# Fitting a nanobody to the helices of a clostridial sigma factor

Let's begin with a tryptophan. It sits on a helical surface of our target, a Sigma-70 family RNA polymerase sigma factor from Clostridium, in the company of other hydrophobic side chains and several glutamates.

Here is the target: MDKEIYSLIKKRSEKGMELLINEYAPLIKAIVKKHLYNFPQYHEECINDVYLKIWNNITSFDKEKNILKNWIAAIAKYRAIDYKRKYLKTLEHINVKLEM

And here is the starting nanobody: QVQLVESGGGLVQAGDSLRLSCAASGRAGLVVYSGWFRQALGKEREFVAVISRFSGSTYYTDSVKGRFTISRDNAKNTVYLQMNSLKPEDTAVYYCARASKFVSGGIGDPGFYDYWGQGTQVTVSS

Co-folded model of the target and the binder:
């Protein structure tokens, strides 16, 4: 139940993260794979970063204005897009150096 | 995938301090627990200390409480074991380990850890 997940994570209980991962890992994995599909070597790192962002920012979730699923999905999307941009920028820098 | 490399072991005298480091390299993955185990000659590997990635909670075996401190530097992907007031019975090969799954109970069971370092020898002479 999302209410139990939110309450436990807000209280800094690891049980809350266990429940969140059990409920939302498929959703998070799907979003990361969709937006970061060209860089599968970074999927695990990105997913780990999503869980850390949820843990560190649970107090920014407003349960009166949003549902937890949508908030988690947004974090996963933005983290995957940021990873994609970072890696593409690195590839462009390497290619410029090699074109000498 | 993930490679764990311990450092900081050595030969010291009783009462001395050592700081062990465990650096992770290679492909990043979910890390739920990072910990230290040790194995003395002729004995089974035993739990020493663990730190939770998400809560920061630490757990210690009774024989090291108050003397050893586990900590983690997430930016460096490194876990430390500060060992103070070392005793000859602390002599062992120390292994760092990581678990990639949440588990209910069993945090001190080596069977729940997915990644292990090769170990670093700590020898404490009287």
């Amino acid at each position: 139940m999302d209410k139990e997940i939110y309450s436990l994570i807000k209280k800094r209980s690891e049980k809350g993260m266990e429940l969140l991962i059990n409920e939302y890992a498929p959703l998070i994995k799907a979003i990361v794979k969709k937006h970061l599909y060209n860089f599968p070597q970074y999927h695990e790192e990105c997913i780990n970063d999503v869980y850390l962002k949820i843990w560190n920012n649970i107090t920014s979730f407003d349960k009166e204005k949003n549902i937890l699923k949508n908030w988690i999905a947004a974090i996963a999307k933005y983290r995957a897009i940021d990873y994609k941009r970072k890696y593409l920028k690195t590839l462009e820098h390497i290619n410029v150096k090699l074109e000498m | 995938q993930v490679q764990l490399v311990e450092s900081g072991g050595g030969l010291v005298q009783a009462g001395d301090s050592l700081r062990l480091s465990c650096a992770a390299s290679g492909r990043a993955g979910l890390v739920v627990y990072s910990g230290w185990f040790r194995q003395a000659l002729g004995k089974e590997r035993e739990f020493v200390a663990v730190i939770s990635r998400f809560s920061g909670s630490t757990y210690y075996t009774d024989s090291v409480k108050g003397r050893f401190t586990i900590s983690r530097d997430n930016a460096k992907n490194t876990v430390y074991l500060q060992m103070n007031s070392l005793k000859p019975e602390d002599t062992a090969v120390y292994y760092c380990a990581r678990a990639s799954k949440f588990v209910s109970g069993g945090i001190g069971d080596p069977g729940f850890y997915d990644y292990w370092g090769q170990g670093t020898q700590v020898t404490v002479s009287s």

Every structure and outcome that follows comes from calculation, not measurement. Numbering runs sequentially along each chain and follows no antibody scheme.

At the start, the binder's CDR1 loop places Arg27 by target Pro40, and Leu30 against target Asn48 and Tyr51. In CDR2, Phe54 reaches our tryptophan, Trp55, while Ser52 and Ser55 hydrogen-bond to target Glu14. From CDR3, Phe102 rests on the helix carrying that glutamate. Each design is compared with its parent, the best design so far.

## Y33H

We first make Y33H, in CDR1, and predicted binding is greatly improved. Tyrosine and histidine both merely graze target Glu14, so direct contact doesn't explain the gain. Elsewhere, the backbone of binder Ala28 gains a hydrogen bond to target Glu44, while binder Ser52 loses its bond to Glu14. Perhaps the smaller ring lets the loops settle differently. This design becomes the parent.

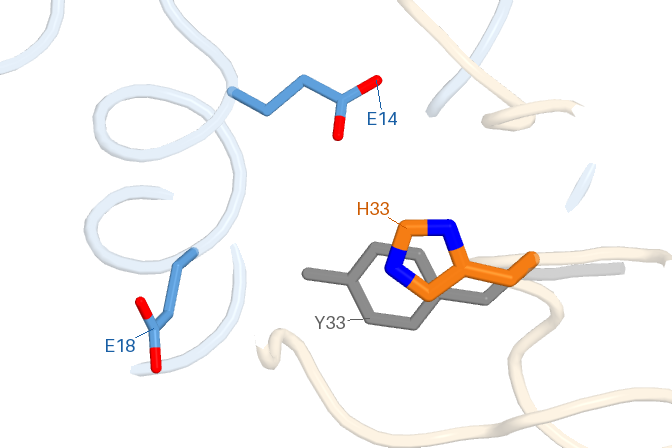
Y33H near target Glu14 and Glu18, with the old side chain gray, the new one orange and target residues blue. In every panel, a dashed line is a polar contact in that particular model; the text counts only contacts that most of the models share.

## R27D and F102W

Pairing R27D with F102W is strongly disfavored by the calculation. In the parent, Arg27 hydrogen-bonds to the backbone of target Pro40, and Phe102 lies against target Glu14, Met17, Glu18 and Ile21. The variant cannot be placed reliably. Aspartate cannot donate arginine's hydrogen bond, and tryptophan may be too bulky, but we can't separate the two effects.

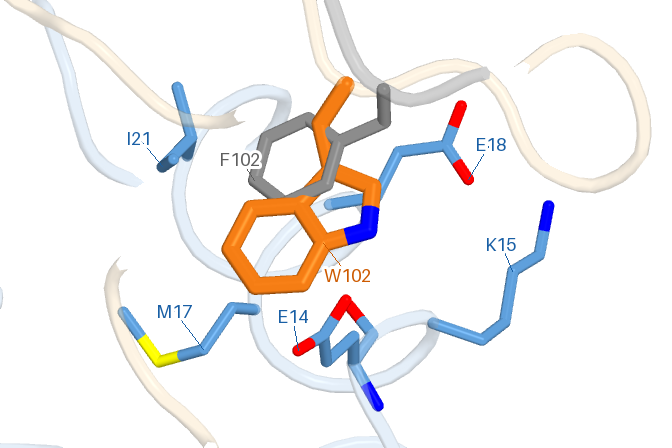
F102W beside target Glu14, Lys15, Met17, Glu18 and Ile21.

## F54P and F102M

The design carrying F54P and F102M comes out far behind in the prediction. Binder Phe54 normally nestles among target Glu14, Met17, Tyr51, Leu52 and Trp55, and its backbone hydrogen-bonds to Trp55. Proline removes the aromatic ring and constrains that backbone, while methionine replaces the ring at 102 with a flexible chain. Either could explain why no dependable complex emerges.

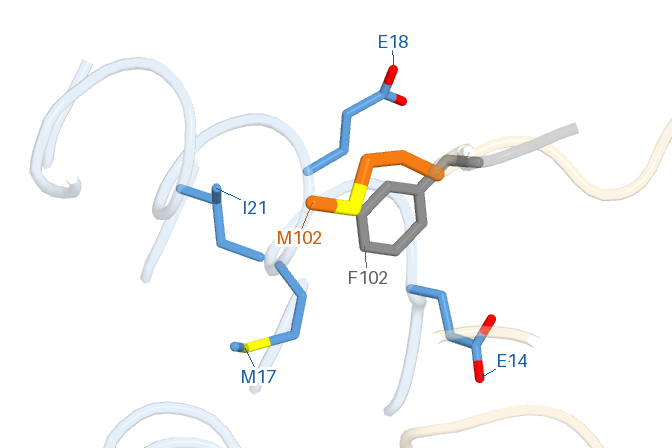
F102M laid onto the parent's pose, with target Glu14, Met17, Glu18 and Ile21.

## F54V

Now take F54V alone: predicted binding is sharply reduced, and the binder's position becomes uncertain. Valine is still hydrophobic, but it is short and branched, and probably cannot span the patch from target Met17 to Trp55 as phenylalanine does. Being greasy is apparently not enough here.

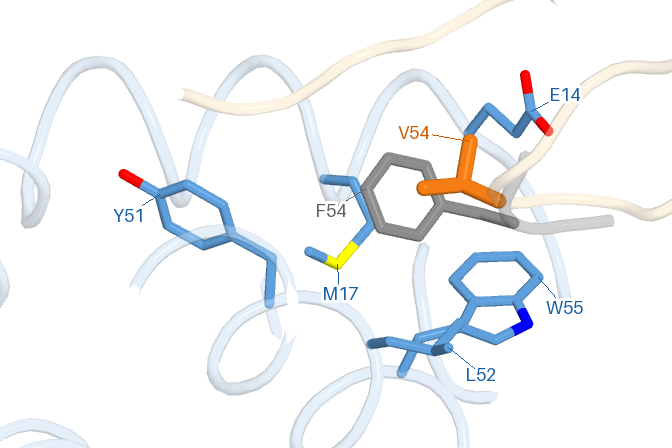
F54V overlaid on the parent's pose, among target Glu14, Met17, Tyr51, Leu52 and Trp55.

## L30F and S55D

Together, L30F and S55D are computed to be highly unfavorable. The parent's Leu30 leans on target Ile21 and Tyr51, while its Ser55 holds target Glu14 through both backbone and side-chain hydrogen bonds. With no trustworthy structure for the variant, we can only suspect crowding at position 30, charge repulsion at 55, or both.

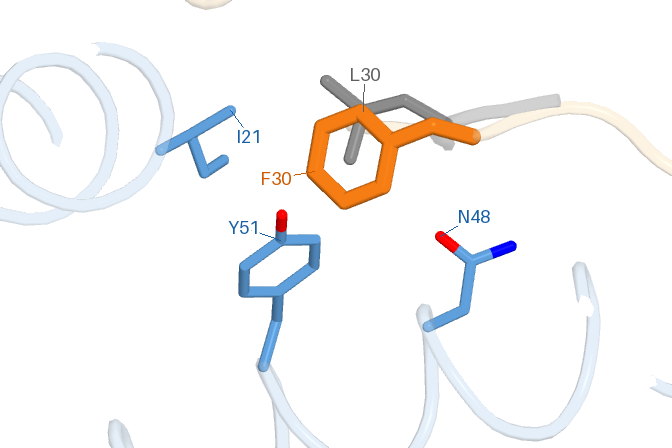
L30F with target Ile21, Asn48 and Tyr51.

## R27I and A28P

Two neighboring CDR1 mutations, R27I and A28P, greatly reduce predicted binding. Binder Arg27's hydrogen bond to the target's Pro40 backbone disappears, as does the bond from the Ala28 backbone to target Glu44. Both new residues only brush Glu44. The chemistry fits, since isoleucine has no side-chain donor and proline has no backbone NH, though we can't say which loss matters more.

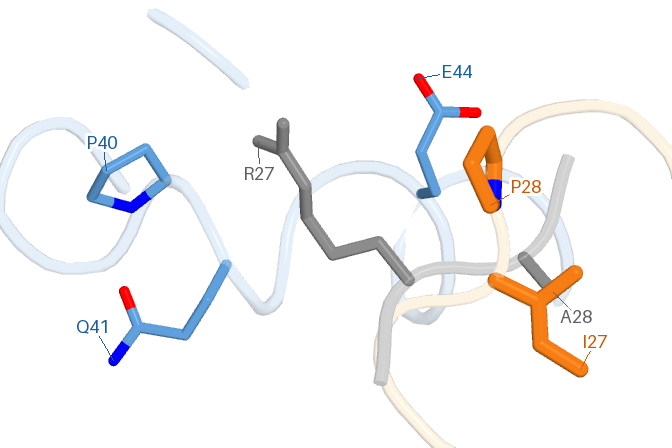
R27I and A28P next to target Pro40, Gln41 and Glu44.

## F54R

Back in CDR2, F54R falls far behind the parent in the prediction. You might imagine arginine pairing with target Glu14, but no convincing arrangement appears. The phenylalanine's other neighbors, target Met17, Tyr51, Leu52 and Trp55, are largely nonpolar, and burying a charge among them is probably costly.

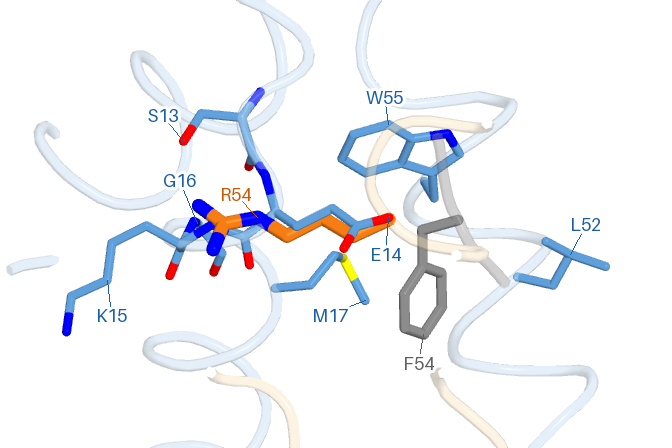
F54R laid onto the parent's pose, with target residues including Glu14, Met17, Leu52 and Trp55.

## R53D

The calculation heavily disfavors R53D, one position earlier in the loop. Binder Arg53 only skims target Glu14, Asn48, Asp49 and Leu52, yet with aspartate there the binding geometry is unresolved. Notice that two of those neighbors are acidic. Reversing the charge plausibly turns attraction into repulsion, even with so little direct contact.

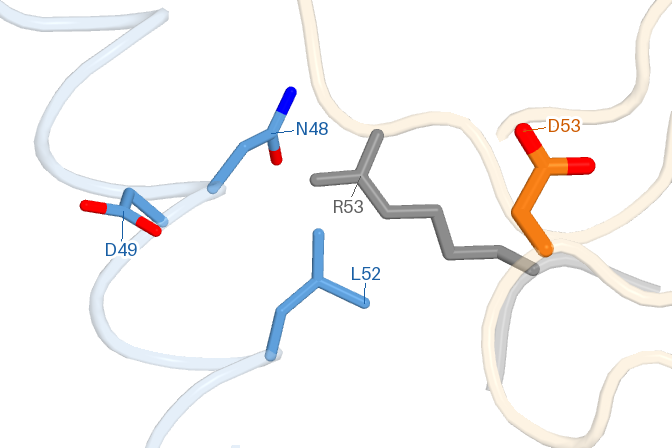
R53D facing target Asn48, Asp49 and Leu52.

## S55D

On its own, S55D is computed to be very unfavorable. The binder's serine sits against target Glu14 and hydrogen-bonds to it, whereas the aspartate variant finds no well-defined position. Replacing a hydroxyl donor with a carboxylate likely sets like charges face to face. This mutation could be enough to account for the earlier result with L30F.

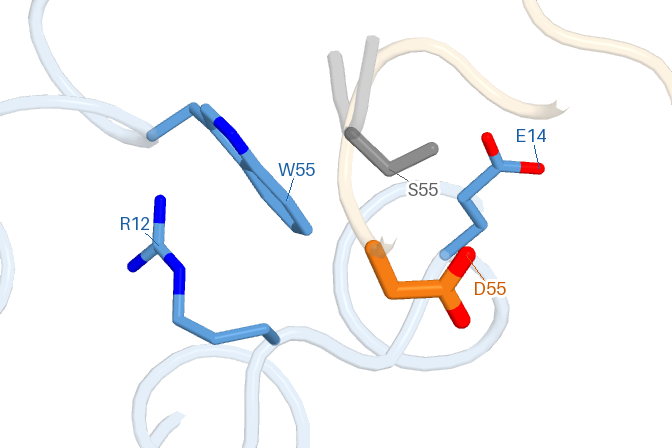
S55D near target Arg12, Glu14 and Trp55.

## L30S and F102M

With L30S and F102M, predicted binding drops steeply. Serine is presumably too small and polar to cover target Ile21 and Tyr51 as leucine does, and methionine lacks the flat face that Phe102 presents around target Met17. The modelled complex is too uncertain to show new contacts, and neither mutation is isolated.

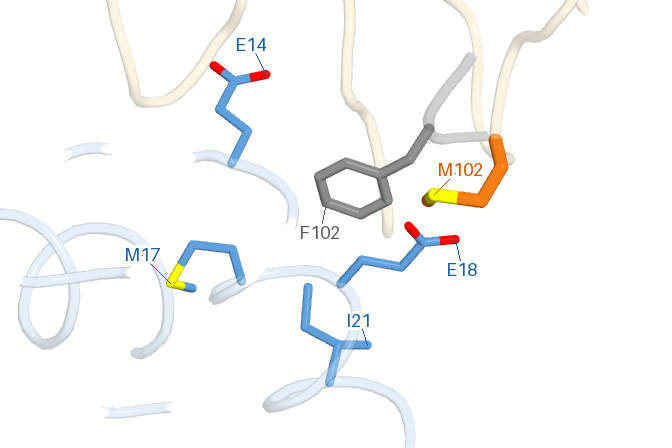
F102M from this design, overlaid on the parent's pose beside target Glu14, Met17, Glu18 and Ile21.

## R53Q and F54P

Combining R53Q with F54P leaves the design far behind in the prediction, without a reliable placement. Glutamine removes a positive charge near target Asp49, and proline again removes the ring beside target Trp55. The other results at position 54 make proline the natural suspect, but we have no separate verdict on glutamine.

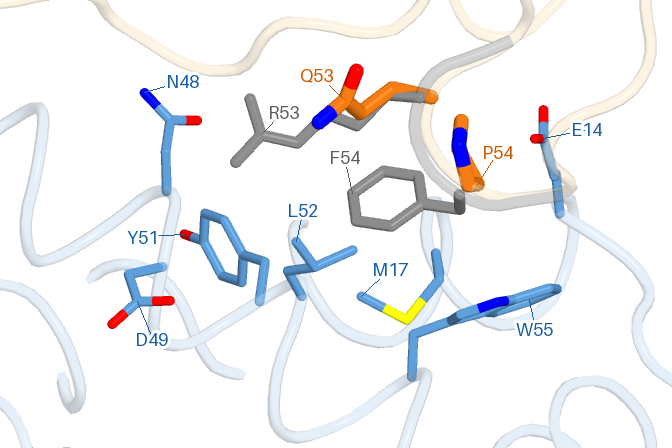
R53Q and F54P laid onto the parent's pose, with target residues including Met17, Asp49, Leu52 and Trp55.

## S55W and F102T

The pair S55W and F102T is strongly disfavored in the calculation. Tryptophan puts a large ring where a small serine engages target Glu14, and threonine offers much less surface than phenylalanine to target Met17 and Ile21. Both could hurt, although the complex is too poorly defined to confirm either idea.

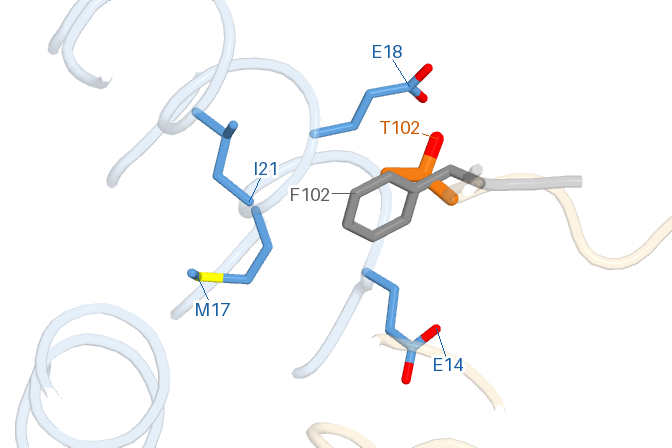
F102T superimposed on the parent's pose, with target Glu14, Met17, Glu18 and Ile21.

## R53Y and G106R

The design carrying R53Y and G106R comes out ahead in the prediction. Where Arg53 made only glancing contacts, Tyr53 rests against target Asn48 and Leu52 and hydrogen-bonds to the Asn48 backbone. In CDR3, neither glycine nor arginine at 106 keeps a steady contact with the target. The contacts point toward tyrosine, with its ring and hydroxyl, but the mutations arrive together and the gain belongs to the pair. Both join His33 in the new parent.

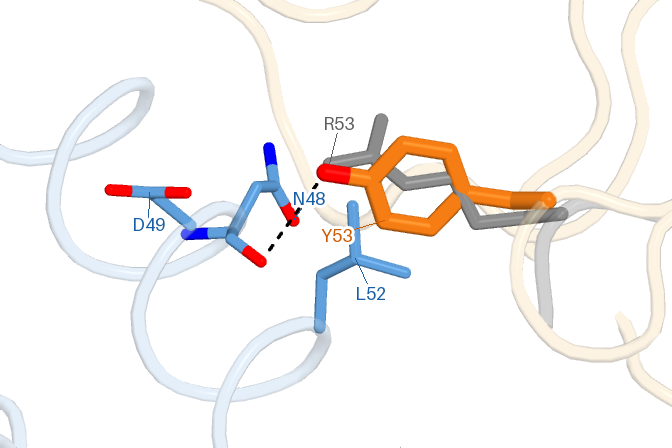
R53Y beside target Asn48, Asp49 and Leu52.

## L30F

When L30F is tried alone on this parent, predicted binding is greatly reduced. Phenylalanine still touches target Ile21 and Tyr51, just as leucine does. But look next door: the binder's Val31 backbone and Tyr53 both lose their hydrogen bonds to target Asn48. The larger ring may keep its own contacts by displacing its neighbors.

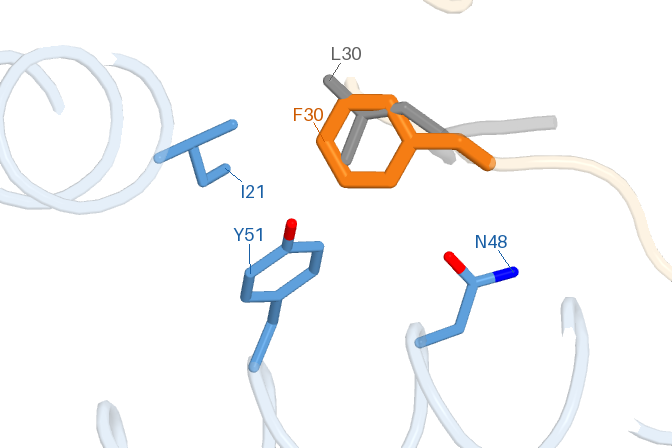
L30F as a single mutation, with target Ile21, Asn48 and Tyr51.

## G26R and G29P

Replacing two CDR1 glycines, through G26R and G29P, is computed to be unfavorable. Position 26 trades a faint contact with target Gln41 for one with Glu45. Gly29's backbone hydrogen bond to target Asn48 is lost, and proline only grazes Glu44 and Asn48. Binder Val31 also loses its backbone bond to Asn48, although Ala28 gains one and Leu30 now presses against that asparagine. The loop seems to rearrange without fully compensating.

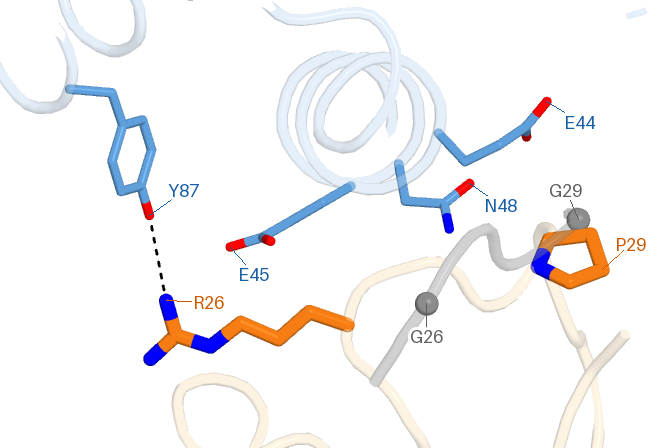
G26R and G29P with target Glu44, Glu45, Asn48 and Tyr87.

## H33Y and V103I

The reversion H33Y, together with V103I in CDR3, leaves predicted binding essentially unchanged. His33 has no persistent target contact in this parent, Tyr33 just brushes target Glu14, and neither residue at 103 engages the target steadily. The contacts don't explain why position 33 mattered so much earlier; the intervening mutations or Ile103 may compensate. The parent stays, with His33 and Val103.

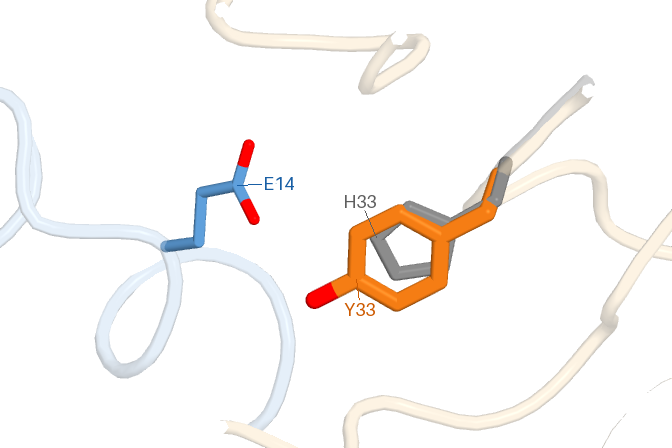
H33Y near target Glu14.

## F102R

The single mutation F102R is strongly disfavored by the calculation. Phenylalanine covers target Glu14, Met17, Glu18 and Ile21, while arginine makes no lasting contact, despite those glutamates. Binder Phe54 picks up target Ile21, but Val31 loses its backbone bond to target Asn48. We can infer that this patch offers mainly nonpolar surface, including the carbon stems of its glutamates.

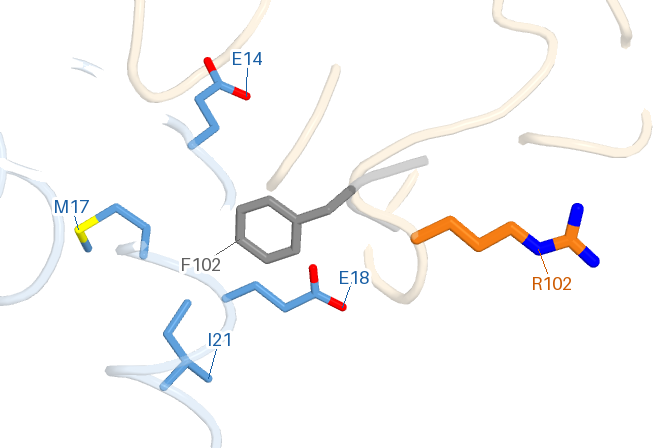
F102R with target Glu14, Met17, Glu18 and Ile21.

## Y33H, R53Y and G106R together

The best design overall carries Y33H, R53Y and G106R. Its predicted binding is greatly improved over the start, and its interface is modelled with moderate confidence.

Here is its sequence: QVQLVESGGGLVQAGDSLRLSCAASGRAGLVVHSGWFRQALGKEREFVAVISYFSGSTYYTDSVKGRFTISRDNAKNTVYLQMNSLKPEDTAVYYCARASKFVSGRIGDPGFYDYWGQGTQVTVSS

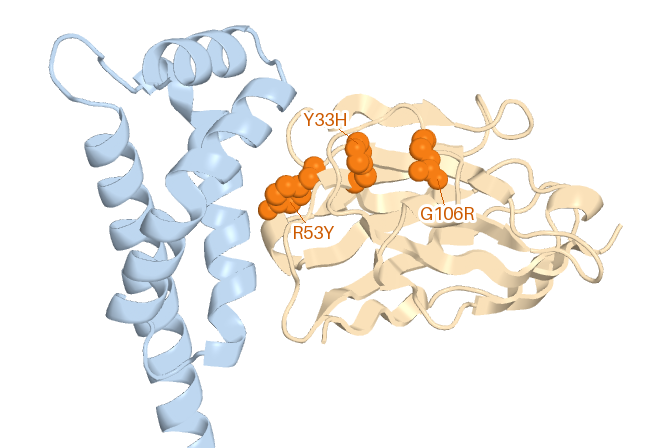
The whole final complex, with the target pale blue, the binder pale orange and the side chains from Y33H, R53Y and G106R as orange spheres.

So what does this target want from a binder? The predictions favor phenylalanine at binder position 54, against target Met17, Tyr51, Leu52 and Trp55, and again at 102, over the helix from Glu14 to Ile21. They favor a small hydrogen-bond donor, serine, at 55 facing target Glu14, and leucine over a larger ring at 30. Tyrosine at 53, tested only alongside Arg106, appears to suit target Asn48 and Leu52, while the benefit of His33 seems to depend on context.

In CDR1, the predictions favor keeping Arg27 and a backbone free to hydrogen-bond, from Ala28 to target Glu44 and from Gly29 and Val31 to target Asn48. They argue against aspartate at binder positions 53 and 55, against trading either phenylalanine for something small or charged, and, on the evidence of paired mutations only, against proline in these contact loops.